Researcher: The target is a HicB-like antitoxin of toxin-antitoxin system domain-containing protein.

Target sequence: MKKYLIVIEPTQTGFSAYSPDLPGCVSTGRTREEVEQNMREAIAFHLDGLREEGEPVPEPQTYSAYVELPT

Starting nanobody sequence: QVQLVESGGGLVQPGGSLRLSCAASGFTITDYYMIWVRQAPGKGPEWIAYIHRGSYVYRDDSTKGRFTISRDNAKNTLYLQMTSLKPEDTALYYCARRKHGGKENDYRGPGTQVTVSS

Folding the sequences together gives this model.
Amino acid sequence: MKKYLIVIEPTQTGFSAYSPDLPGCVSTGRTREEVEQNMREAIAFHLDGLREEGEPVPEPQTYSAYVELPT
Amino acid sequence: QVQLVESGGGLVQPGGSLRLSCAASGFTITDYYMIWVRQAPGKGPEWIAYIHRGSYVYRDDSTKGRFTISRDNAKNTLYLQMTSLKPEDTALYYCARRKHGGKENDYRGPGTQVTVSS
Repeated sequence: MKKYLIVIEPTQTGFSAYSPDLPGCVSTGRTREEVEQNMREAIAFHLDGLREEGEPVPEPQTYSAYVELPT
Repeated sequence: QVQLVESGGGLVQPGGSLRLSCAASGFTITDYYMIWVRQAPGKGPEWIAYIHRGSYVYRDDSTKGRFTISRDNAKNTLYLQMTSLKPEDTALYYCARRKHGGKENDYRGPGTQVTVSS
């Protein structure tokens, strides 16, 4: 099972999300849960489209990290 | 009865712009993944972009940053804004409704021709 990183950002009206390894795959939603679900559906649809056209499917390679700074 | 009707195509010079429309009837476009597809002479169909609720995806690097998918929910209409058109964008453009589950499109329109020529 492959895992693609998504990044969720607050907006004035809710949230938006993208995946660094899947350029052009973007979603919005009113809640964090909604945007996550929309992004799951968008990624699945995007990958199916790539497969239908015989295009290479980008491998998940991006991960996130948090850097803790002393205070 | 499900129906999709495209308009807005035509002859345009390189560098020009066109806005394609896809008027939908018989269903609510926000309930489905809606997709723009083009087919150039001698080539197979090529999907360009899709939209569902708040999600959208652009597939073709050759159209990167030049084409924008959108919709007007009140008019039940899908749009494709095209800018900086090139001769290689010449194709029949049609919209389609994607069947849930990602298998294939279940309805499409007859298409609108876009011709980019100097």

Modeller: Every structure and every verdict on binding here comes from prediction, not measurement.

Researcher: Numbering each chain sequentially, without an antibody scheme, what does R59->F do in the binder's CDR2?

Modeller: The starting design, our template, has no reliable pose, so R59's partners are unknown. The edit is predicted to be harmful. The pose stays uncertain, though losing the positive charge may matter.

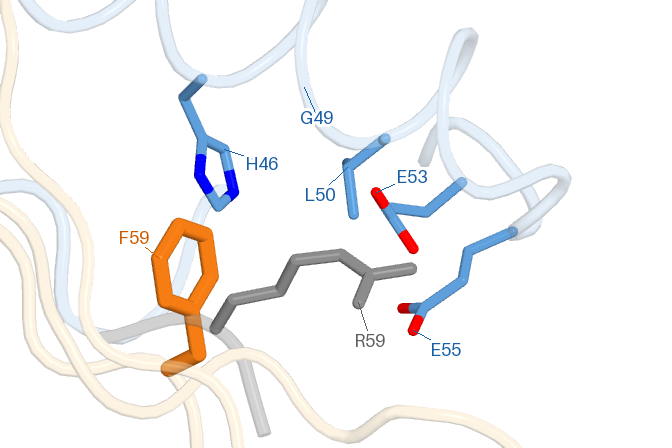
R59->F is shown near target H46, L50 and E53, with the old side chain gray, the new one orange and target residues blue. In every panel, a dashed line is a polar contact in that particular model; the text counts only contacts that most of the models share.

Researcher: What about Y56->Q, also in CDR2?

Modeller: This is predicted to be harmful too. Neither version has dependable contacts, but a polar amide may be a poor substitute for a largely hydrophobic ring.

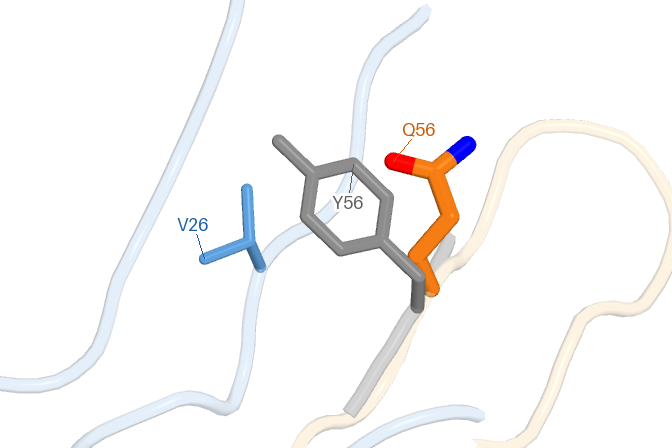
Y56->Q is shown beside target V26.

Researcher: And Y50->L, at the start of that loop?

Modeller: The prediction is a harmful change, again with no settled pose. Leucine keeps hydrophobic character but gives up the ring and hydroxyl, either of which could count.

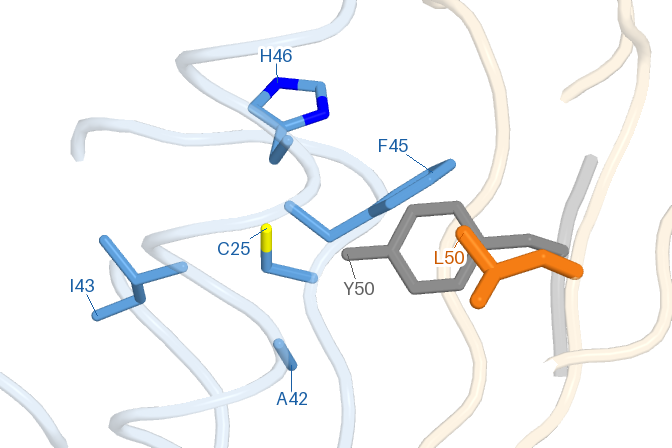
Y50->L appears with target A42, F45 and H46.

Researcher: How does Y50->I compare with the template?

Modeller: It is also predicted to be harmful, with placement still unclear. Both aliphatic replacements fall short, suggesting that hydrophobicity alone is insufficient here.

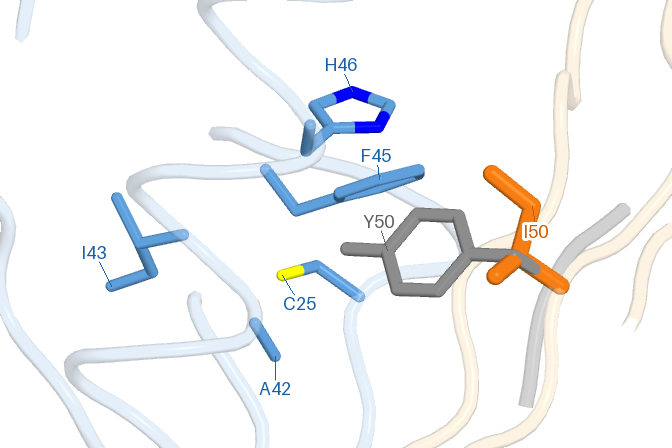
Y50->I appears with target A42, F45 and H46.

Researcher: What happens with I35->R in CDR1?

Modeller: Swapping a hydrophobic side chain for a charged one is predicted to be harmless but brings no gain, so the template stays. There is no trustworthy pose to explain it.

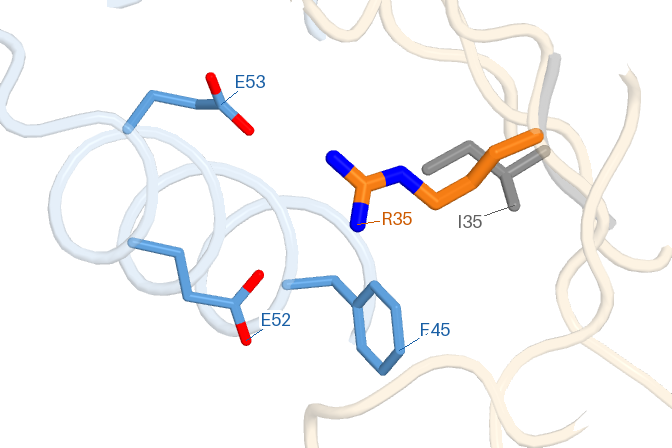
I35->R is drawn with target F45, E52 and E53.

Researcher: Suppose CDR2 takes H52->F, Y56->F and V57->T together.

Modeller: The set is predicted to be neutral and is not kept. The binder remains poorly placed, and individual effects could be cancelling out.

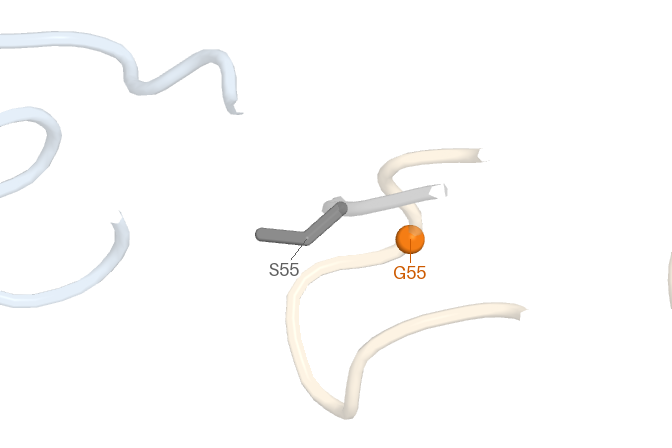
V57->T and Y56->F are shown near target G24, C25, V26 and H46.

Researcher: What does S55->G do in the same loop?

Modeller: It comes out as harmful in the prediction. No contacts can be assigned, but glycine removes a hydroxyl and may loosen the loop.

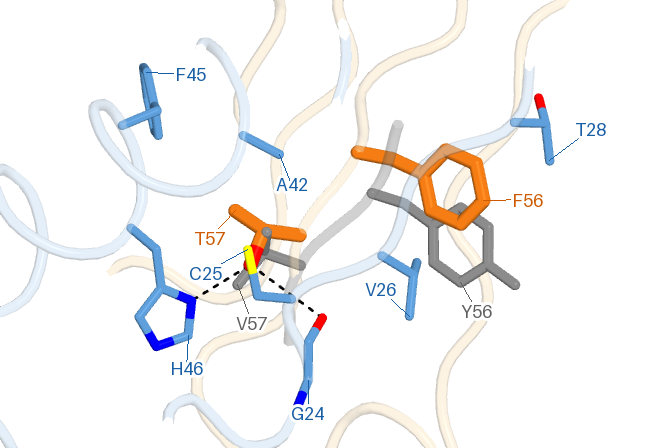
S55->G is shown with the old binder laid onto the new pose and no target residue close enough to draw.

Researcher: And Y33->W in CDR1, where the tyrosine has no known partner?

Modeller: That is predicted to be helpful, and this design becomes the template. A credible pose emerges, with binder W33 lying against A42 and F45 on a target helix. The larger ring probably covers this hydrophobic patch more fully.

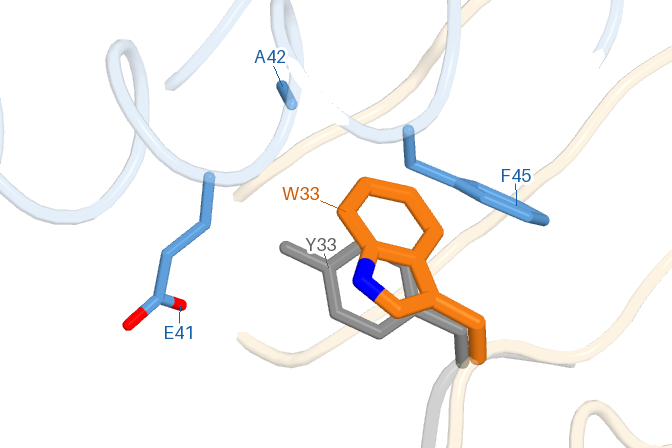
Y33->W is drawn with target E41, A42 and F45.

Researcher: With W33 in place, what about R59->I in CDR2?

Modeller: Binder R59 now touches target L50 and forms a salt bridge with target E53. Replacing it is predicted to be harmful. The pose becomes uncertain, plausibly because isoleucine cannot pair with the glutamate.

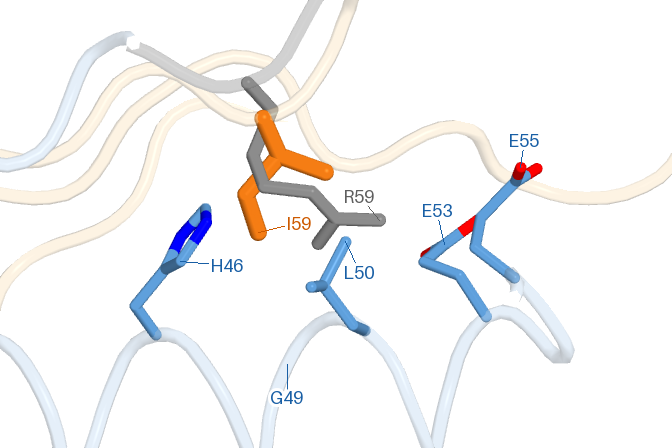
R59->I is shown near target H46, L50 and E53.

Researcher: How do R53->K, Y56->L and V57->Y fare together in CDR2?

Modeller: In the template, R53 pairs with target E41, Y56 makes a backbone hydrogen bond with target V26, and V57 rests against target C25 and H46. The combination is predicted to be helpful and becomes the template. Binder K53 and L56 preserve the salt bridge and backbone bond, while Y57 meets target G24 and H46. Binder R59 loses its contact with target L50. The loop may fit the target's strand better, but no single edit can take the credit.

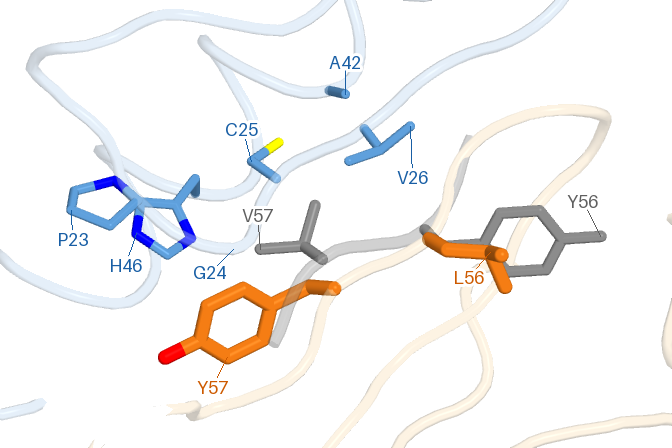
V57->Y and Y56->L appear with target G24, C25, V26 and H46.

Researcher: What of W33->L, Y57->P and K103->G, spanning all three CDRs?

Modeller: Binder W33 covers target E41, A42 and F45, Y57 touches target G24 and H46, and K103 only grazes target E52. Together the edits are predicted to be very harmful, and no reliable pose survives. Leucine offers less surface and proline could distort the backbone pairing, though their effects cannot be separated.

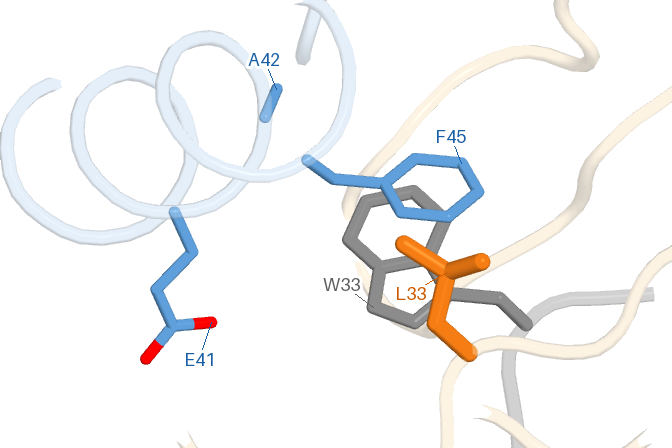
W33->L is drawn with target E41, A42 and F45.

Researcher: What about G54->T alone, in CDR2?

Modeller: The glycine's backbone hydrogen-bonds to target T28, including to its backbone. A strongly harmful effect is predicted. The binder loses its defined placement, perhaps because this close approach leaves no room for a side chain or needs glycine's unusual backbone angles.

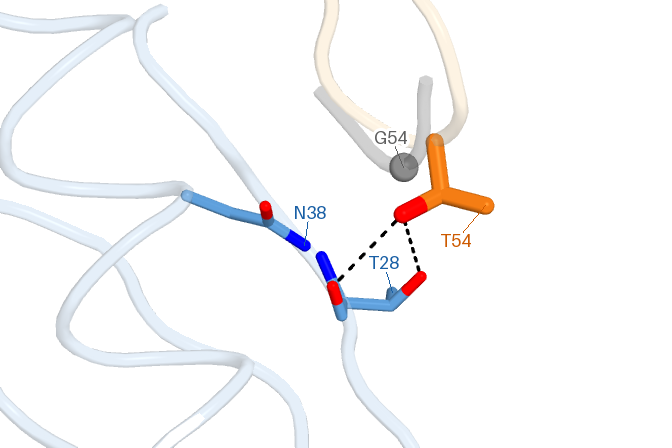
G54->T is shown near target T28 and N38.

Researcher: And L56->S, further along?

Modeller: Binder L56 pairs with target V26 through the backbone. Serine is predicted to be very harmful, leaving the pose unresolved. It could make the same bond, so the contacts do not explain this. As with glutamine earlier, a loss of hydrophobic bulk may be responsible.

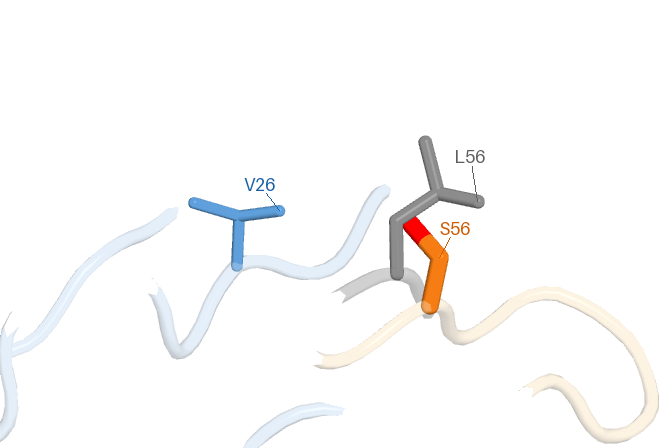
L56->S is shown beside target V26.

Researcher: What follows from G54->Y in CDR2 with R98->Y and K103->W in CDR3?

Modeller: Binder G54 bonds to target T28, R98 leans on target F45 and pairs with target E52, and K103 brushes that same glutamate. The prediction is severely harmful, with no dependable pose. Crowding at position 54 would fit the threonine result, but losing the salt bridge could also contribute.

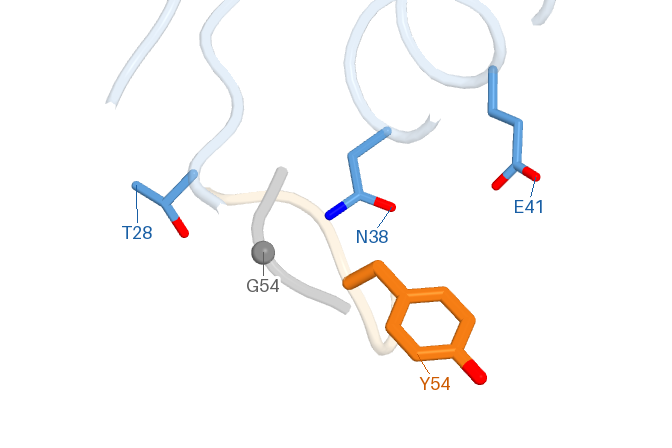
G54->Y appears with target T28, N38 and E41.

Researcher: How about L56->V and Y57->F in CDR2, plus G101->A in CDR3?

Modeller: Binder L56 bonds to target V26, Y57 contacts target G24 and H46, and G101 has no consistent partner. This set is predicted to be very harmful. Yet V56 keeps the backbone bond and packs against target V26, F57 adds target L22 and C25, and A101 reaches target F45 and D48. Meanwhile, binder framework residue W47 trades target F45 and G49 for H46. That shift may be costly, but the contacts give no clear explanation.

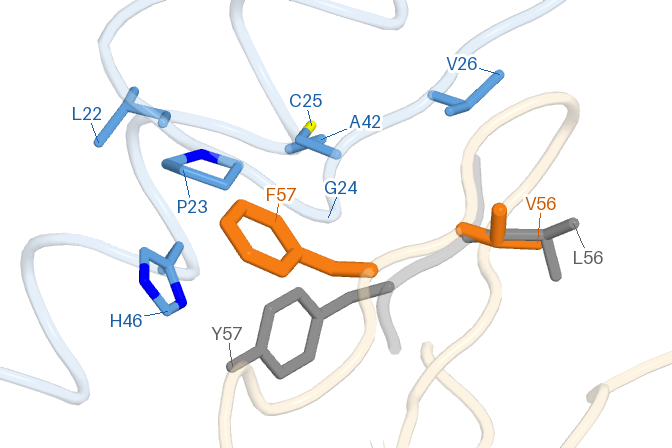
Y57->F and L56->V are drawn with target L22, G24, C25, V26 and H46.

Researcher: What does Y58->H do in CDR2?

Modeller: The tyrosine makes a backbone-to-backbone hydrogen bond with target G24. Histidine is predicted to be helpful and joins the template. The bond persists, and binder Y57 gains contact with target C25, so the smaller ring may let the loop settle more snugly.

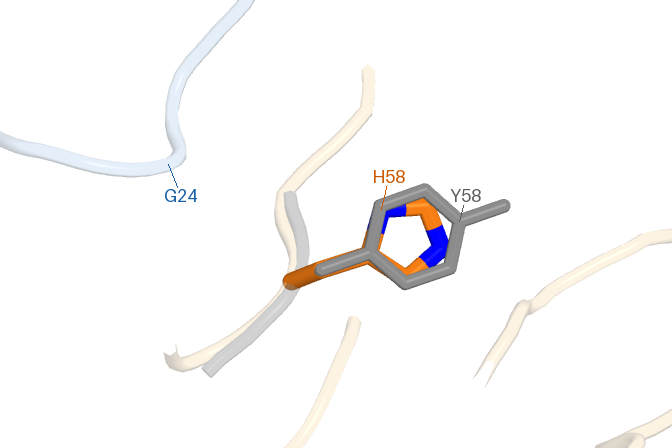
Y58->H is shown beside target G24.

Researcher: And Y57->V, restoring the starting residue?

Modeller: Binder Y57 lies against target G24, C25 and H46. The reversal is predicted to be harmless, with no advantage, so the template keeps tyrosine. Valine still touches target C25 and H46, while binder W33 loses contact with target E41. The large ring at 57 appears dispensable in this setting.

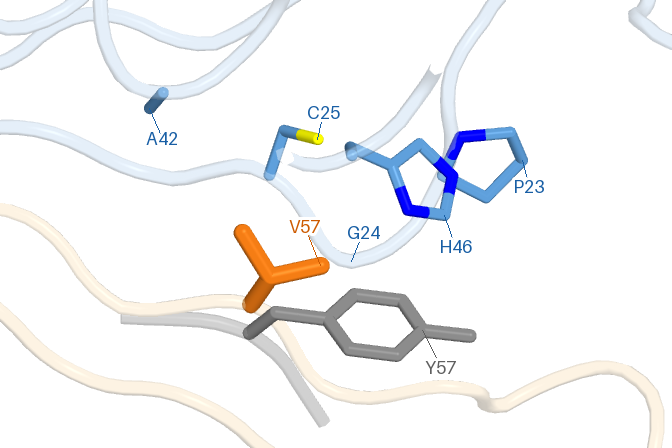
Y57->V appears with target G24, C25 and H46.

Researcher: Which design is best overall?

Modeller: The one carrying Y33->W, R53->K, Y56->L, V57->Y and Y58->H. Its predicted binding is far better than the starting design's, and its interface is modelled with confidence.

Final sequence: QVQLVESGGGLVQPGGSLRLSCAASGFTITDYWMIWVRQAPGKGPEWIAYIHKGSLYHRDDSTKGRFTISRDNAKNTLYLQMTSLKPEDTALYYCARRKHGGKENDYRGPGTQVTVSS

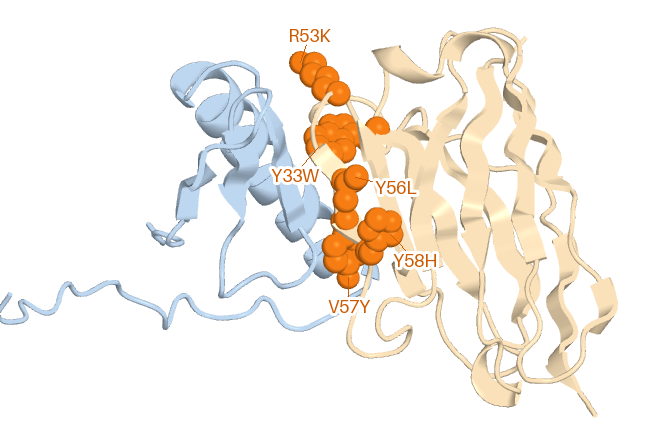
The whole final complex shows the target in pale blue, the binder in pale orange and side chains that differ from the start as orange spheres.

Researcher: What does this target want from a binder?

Modeller: The predictions favor a CDR2 that pairs along the target's strand and adjoining loop, with binder G54, L56 and H58 bonding backbone to backbone with target T28, V26 and G24. That stretch does best with glycine at 54, a sizeable hydrophobic residue at 56 and histidine at 58. Binder S55 adds hydrogen bonds to target S27 and N38, while 57 accepts tyrosine or valine.

On the helix, they favor surrounding target F45 with binder W33, I35, W47 and Y50, the last also hydrogen-bonding to target H46. Around this hydrophobic core, positively charged binder K53, R59 and R98 pair with target E41, E53 and E52, respectively.

They argue against bulk at binder position 54, glycine at 55, serine or glutamine at 56, aliphatic replacements for Y50 and hydrophobic replacements for R59. Extra contacts alone do not guarantee better predicted binding.